Q: The site is largely helical and greasy, lined with methionine and isoleucine, with polar and charged groups among them. How does a binder cover those flexible, nonpolar side chains without stranding a charge? The target is a putative 3-demethylubiquinone-9 3-methyltransferase of the glyoxalase superfamily, from Chitinophagaceae, possibly just one domain of it.

Target sequence: MQKLNSQKLTTMLCFNGKAEEAVKFYKDLFPGTTVGNELRAGDNGPAPKGTLITASFNIFGQDFVALNFGPQGQFNDSVSFVIPAETQEDIDKYWNALTSDGGQESMCGWCKDKFGLSWQVTPPRLIELITHKDPAKAGAAMQAMMKMKKIVLADLEAAVSAA

Starting minibinder, 78 residues: RTLYELAREAARGNYALLMHTMKKMAEVYEAVEQRDPDAADRHIDELEELLRSNGVSEEQIEEIIEALEEEFGYRYRN

Co-folded model of the target and the binder:
């Protein structure tokens, strides 16, 4: 039986001069990230020879291309990538890396990395707790979550247990 | 009914709406804690628009804002 052909979208990420740094950052952060085709300036262009023009890469099975678009291209919160980090160790790893060195913390597990791209570092357990069938427990989880930037699982569990 | 019960009712099982509602409420909370009423009112405006755009009735929206004011000790000025 032949395997059905599946089509995938490729996400183009446009950076303000930092595309090569960004690809290296994501490759170092996300396990299993691969870098594919790279296009670099040759001798005949305005950019110095060897300057990265585009690079393909894959994070967790999703295809991306990085390129520099210039200062007019900016990311915003209308697009974000959700990392379903299951453990506090993974939450801390992604959060600390994304928010360091020019990144920005936001509320409820949202953050921006140093390139301005929006991420959500959210454990599946968070959804379970805020949709708990017991309204008092769900409310306690929501109240605790609302005061968080990085999600802290132990604090959510403690709030639910005390409810 | 608590703010959190009202927010869950408004979301009607739509997890994306619930998560975004929580984020907007948290932004209001942060603005109130920083004593920035212009930011707090702006975030309340955005919360109302999020809910309205997702089919939440004006009556439910009013209940949520009233509960939010009580929970955060803040009075929306608009």
């Amino acid at each position: 039986m032949q395997k059905l052909n599946s089509q995938k979208l490729t996400t183009m990420l446009c950076f303000n001069g930092k595309a090569e740094e960004a690809v290296k950052f994501y490759k170092d952060l996300f396990p299993g990230t691969t870098v594919g085709n790279e296009l670099r300036a040759g001798d005949n262009g305005p950019a110095p020879k060897g300057t990265l023009i585009t690079a393909s890469f894959n994070i967790f099975g999703q295809d991306f291309v990085a390129l520099n678009f210039g200062p007019q291209g900016q990311f915003n919160d209308s697009v974000s990538f959700v990392i379903p980090a299951e453990t506090q160790e993974d939450i801390d790893k992604y959060w600390n890396a994304l928010t360091s060195d020019g990144g920005q913390e936001s509320m409820c597990g949202w953050c921006k990395d140093k390139f301005g791209l929006s991420w959500q570092v959210t454990p599946p357990r968070l959804i379970e707790l805020i949709t708990h069938k017991d309204p008092a427990k769900a409310g306690a989880a929501m109240q605790a979550m609302m005061k968080m930037k990085k999600i802290v699982l132990a604090d959510l569990e403690a709030a639910v247990s005390a409810a | 009914r608590t703010l959190y019960e009202l927010a869950r009712e408004a979301a009607r099982g739509n997890y994306a709406l619930l998560m975004h509602t929580m984020k907007k409420m948290a932004e209001v909370y942060e603005a109130v804690e920083q004593r920035d009423p212009d930011a707090a009112d702006r975030h309340i405006d955005e919360l109302e628009e999020l809910l309205r755009s997702n089919g939440v009735s004006e009556e439910q929206i009013e209940e949520i804002i009233e509960a939010l004011e009580e929970e955060f000790g803040y009075r929306y000025r608009n």

A: It starts by laying its second helix across the site, with support from the first and fourth. Every structure and outcome here is computed, and none comes from an assay. Mutations are always in the binder, and each variant is built on and compared with the incumbent, the best design so far.

Q: What happens with Y4F in the first helix and E71H in the fourth?

A: Predicted affinity is essentially unchanged, so the starting design stays. Like Tyr4, Phe4 lies against the target's Gly139, Met142, Gln143 and Met146, suggesting that the hydroxyl is dispensable. His71 keeps the hydrogen bond that Glu71 makes to Gln143, while the binder's Tyr29 loses touch with Met146.

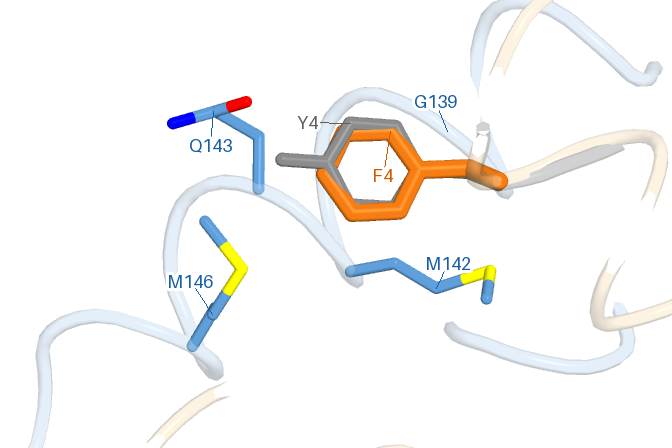
Y4F beside the target's Gly139, Met142, Gln143 and Met146, with the old side chain gray, the new one orange and target residues blue. Here and below, any dashes link polar atoms that lie close in one sampled model; a bond that most other predictions lack is treated as absent in the text.

Q: And L18G with E27W, both in the second helix?

A: This variant is expected to be a much weaker binder. In the incumbent, Leu18 rests on the target's Ile130 and Glu27 grazes Met107. The variant has no reliable pose, so its contacts are unknown. Glycine removes a nonpolar side chain and can loosen a helix, while tryptophan adds bulk, and either could be responsible.

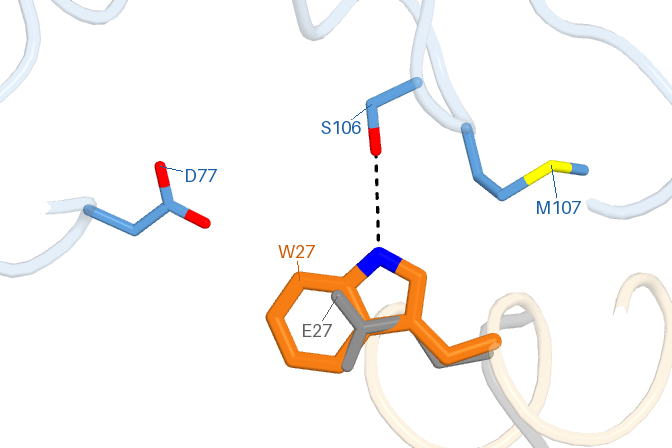
E27W with the target's Asp77, Ser106 and Met107.

Q: What about Y4L with M25I, in the first and second helices?

A: Predicted affinity falls sharply. Leu4 keeps the target's Met142 and Gln143 but misses Gly139 and Met146, and Ile25 only brushes Met146, where Met25 sits firmly. The binder's Tyr29 lets go of Met146 and Lys147, and Glu71 loses its hydrogen bond, though Lys23 gains the target's Cys108. Poorer coverage of Met146 is a plausible cause.

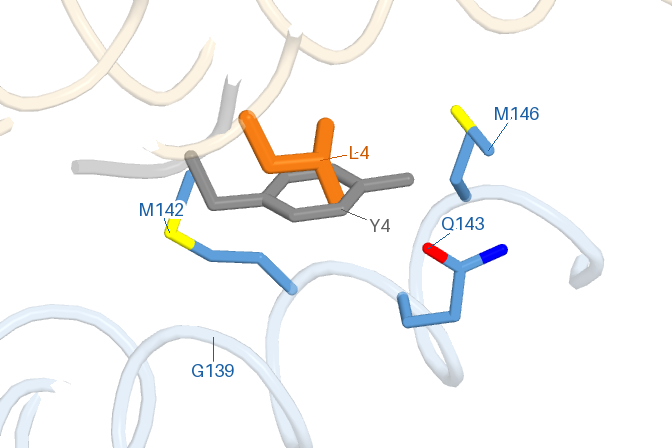
Y4L with the target's Gly139, Met142, Gln143 and Met146.

Q: How do R8F and M25F fare in those same helices?

A: Together they are predicted to diminish binding. Arg8 lies along the target's Ala138 and Met142, whereas Phe8 trades Ala138 for Thr131. Phe25 still meets Met146. These contacts don't clearly explain the loss, but extra aromatic surface is evidently no guarantee at a greasy site.

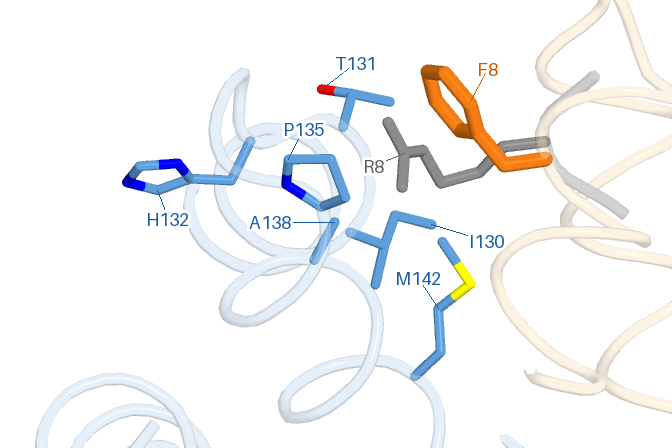
R8F with the target's Ile130, Thr131, His132, Pro135, Ala138 and Met142.

Q: What does E33Q do, further along the second helix?

A: Predicted binding holds level. Neither glutamate nor glutamine makes a lasting contact with the target, so the charge here seems to matter little.

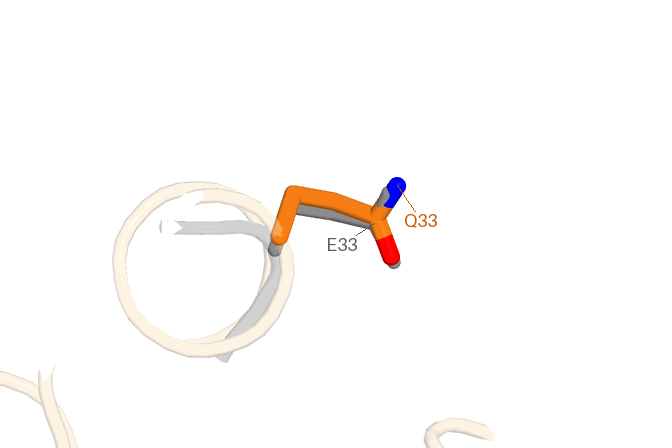
E33Q, with no target residue close enough to be drawn.

Q: And E5R in the first helix with E71P in the fourth?

A: The result is expected to be a weaker binder. Glu5 skims the target's Pro135 and Glu71 hydrogen-bonds to Gln143, but neither replacement holds a contact. The binder's Tyr29 also leaves Lys147, and Phe72 leaves Met146. Proline lacks the backbone NH that a helix uses and may distort this one, though the charge reversal at position 5 could contribute.

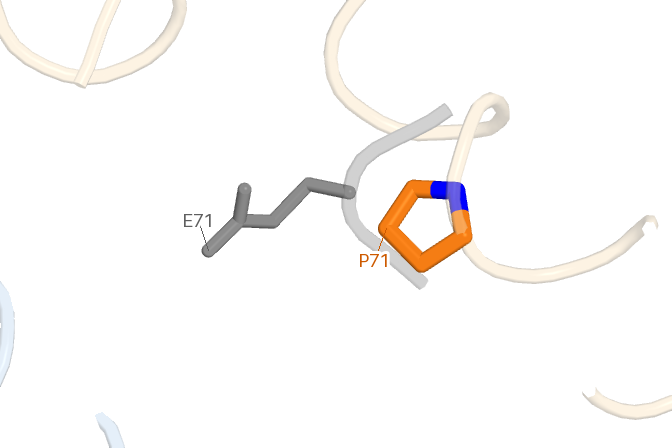
E71P, with the old binder laid onto the new pose and no target residue close enough to be drawn.

Q: What about M25L alone?

A: Predicted affinity hardly moves, and the starting design remains the incumbent. Leucine touches the target's Met146 more lightly than methionine does, so a snug fit from this position appears optional.

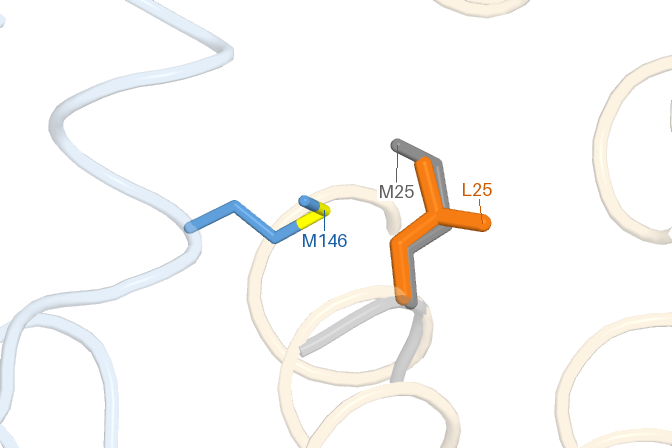
M25L with the target's Met146.

Q: Suppose Y4F is paired with A26G, in the second helix?

A: Predicted affinity rises, and this becomes the incumbent. Phe4 keeps the target's Met142, Gln143 and Met146 but not Gly139. Ala26 presses against Met107 and Met146, which Gly26 scarcely reaches, and the binder's Tyr29 slips off Met146. Thinner contacts don't explain a gain. Removing the methyl group may let the helix settle more comfortably, but neither mutation is tested alone.

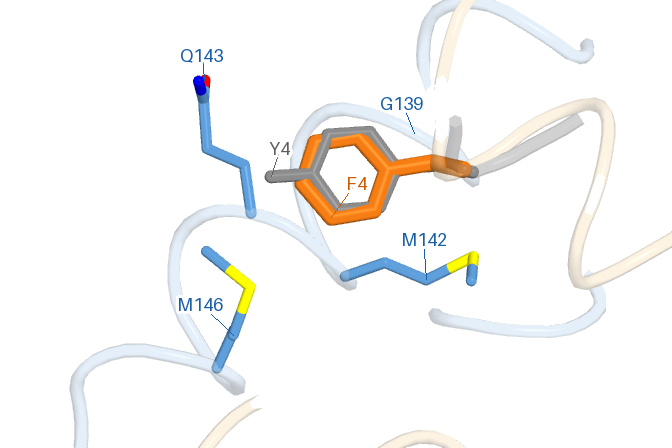
Y4F with the target's Gly139, Met142, Gln143 and Met146.

Q: What comes of E71H with F72L, neighbors in the fourth helix?

A: The pair is predicted to boost binding, and both join Phe4 and Gly26 in the incumbent. His71 rests against the target's Gln143 in place of glutamate's hydrogen bond. Leu72 only grazes Met146, which Phe72 contacts fully, and the binder's Phe4 regains Gly139. A smaller residue at 72 may let the first helix seat better, although the credit cannot be divided.

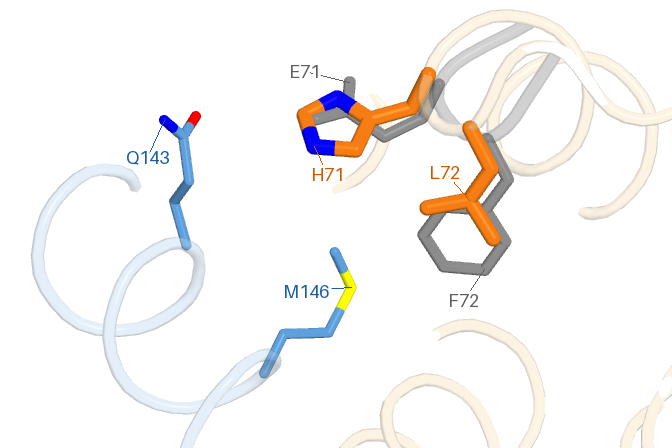
E71H and F72L with the target's Gln143 and Met146.

Q: And Y15L with M25R, both in the second helix?

A: Predicted affinity drops steeply. The incumbent's Tyr15 lies over the target's Ile127 and Thr131, and its Met25 meets Met146, but the variant cannot be placed with confidence. An arginine charge beside nonpolar Met146 could be costly, though the change at 15 may share the blame.

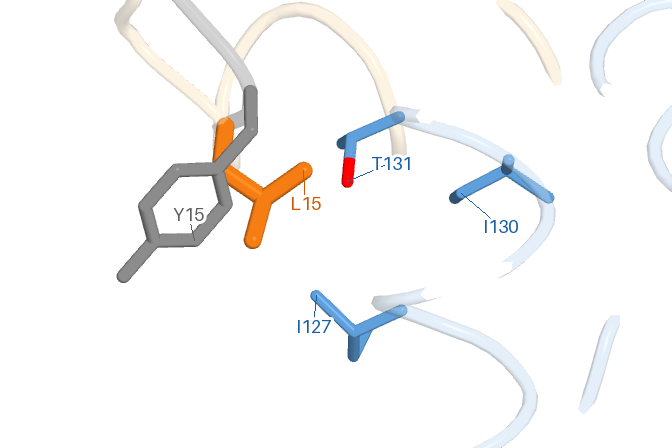
Y15L with the target's Ile127, Ile130 and Thr131.

Q: What about F4K with L18T?

A: A far weaker binder is expected. Lys4 retains only the target's Gly139, giving up Met142, Gln143 and Met146, and the binder's Arg8 comes away from Ala138 and Met142. Thr18 still touches Ile130, as leucine does. The lost contacts are on the first helix, which suggests that lysine suits the methionine patch poorly, without clearing threonine.

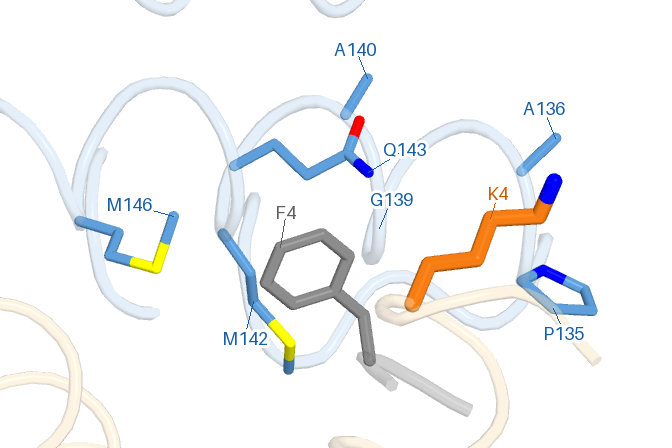
F4K with the target's Pro135, Ala136, Gly139, Ala140, Met142, Gln143 and Met146.

Q: How about F4M with Y29H, in the first and second helices?

A: Predicted affinity falls. Met4 keeps the target's Gly139, Met142 and Gln143 but loses Met146, while His29 meets Lys147 as tyrosine does. The binder's Leu3, His71 and Leu72 pick up Met146, apparently without making up the difference. A flexible chain may replace a flat ring imperfectly, though His29 could also matter.

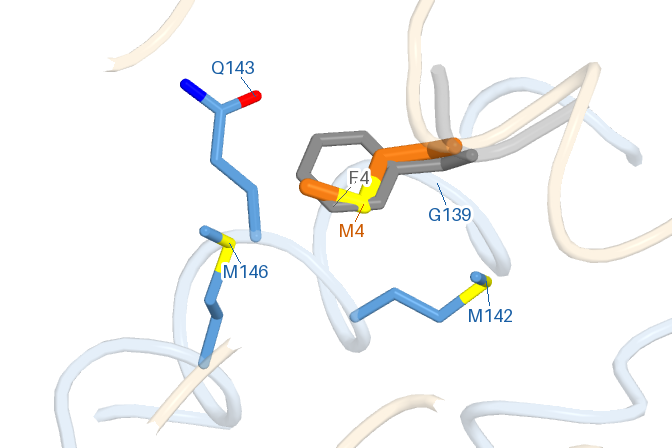
F4M with the target's Gly139, Met142, Gln143 and Met146.

Q: And F4Q by itself?

A: It is predicted to diminish binding greatly. Gln4 reaches the target's Gly139 and Met142 but loses Gln143 and Met146. Here the effect belongs to position 4 alone. A polar amide probably cannot match an aromatic face against methionine, and the leucine, lysine and methionine variants also fit a preference for a ring.

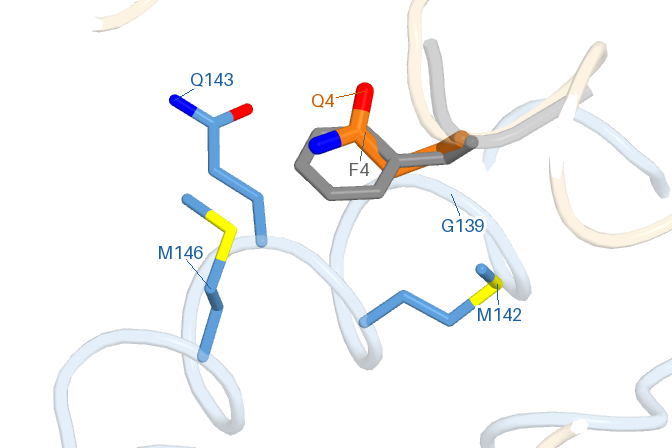
F4Q with the target's Gly139, Met142, Gln143 and Met146.

Q: What follows from R8N with G26V?

A: This variant is expected to be a much weaker binder. In the incumbent, Arg8 hydrogen-bonds to the backbone of the target's His132 and lies along Ala138 and Met142, while Gly26 lightly touches Met107 and Met146. No dependable pose emerges for the variant. Asparagine may be too short to do arginine's job, and branched valine may crowd the methionines.

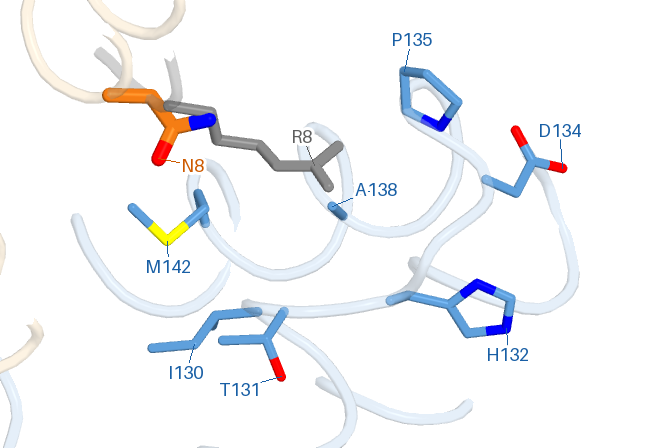
R8N with the target's Ile130, Thr131, His132, Asp134, Pro135, Ala138 and Met142.

Q: What does Y15T do in the second helix?

A: Predicted affinity rises, making this the incumbent. Thr15 keeps the target's Ile127 and gives up tyrosine's contact with Thr131. The contacts don't account for the gain, but a compact side chain may fit more easily here. The ring is evidently unnecessary, which casts more suspicion on M25R in the earlier pairing with Y15L.

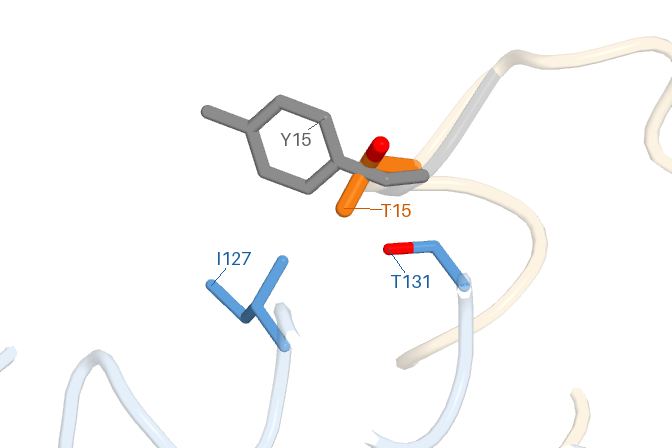
Y15T with the target's Ile127 and Thr131.

Q: Which design is best overall?

A: The one carrying Y4F, Y15T, A26G, E71H and F72L. It is expected to be a much stronger binder than the start, and its interface is modelled with confidence.

Final sequence: RTLFELAREAARGNTALLMHTMKKMGEVYEAVEQRDPDAADRHIDELEELLRSNGVSEEQIEEIIEALEEHLGYRYRN

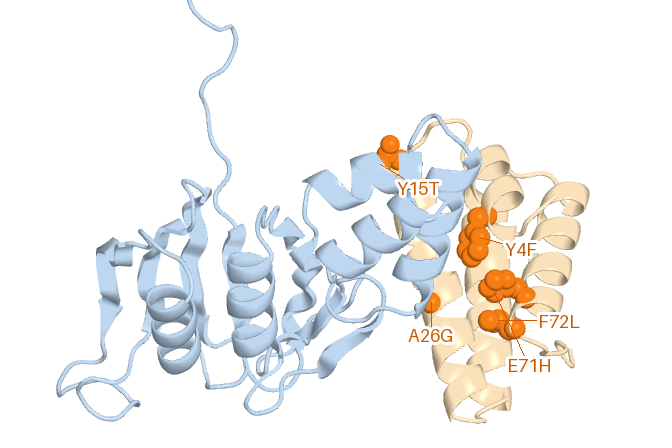
The final complex, with the target pale blue, the binder pale orange and side chains that differ from the start as orange spheres.

Q: So what does this target want from a binder?

A: The predictions favor an aromatic ring at binder position 4, over the target's Gly139, Met142, Gln143 and Met146. They favor keeping Arg8, long enough to lie along Met142 and reach the His132 backbone. The second helix supplies the nonpolar core: Leu18 and Met19 cover the target's Ile130, Met22 meets Met142, Met145 and Met146, and position 25 takes methionine or leucine beside Met146. The binder's Lys23 and Glu30 form salt bridges with the target's Asp77 and Lys149, while Tyr29 rests against Lys147, though these contacts are not tested singly.

Smaller side chains are favored elsewhere: threonine at 15 and, with their partner mutations, glycine at 26 and leucine at 72 beside His71. The clearest thing to avoid is a polar replacement for the ring at 4. Glycine at 18, arginine at 25, valine at 26, proline at 71 and replacements for Arg8 also merit caution, although the evidence against each comes only from paired mutations.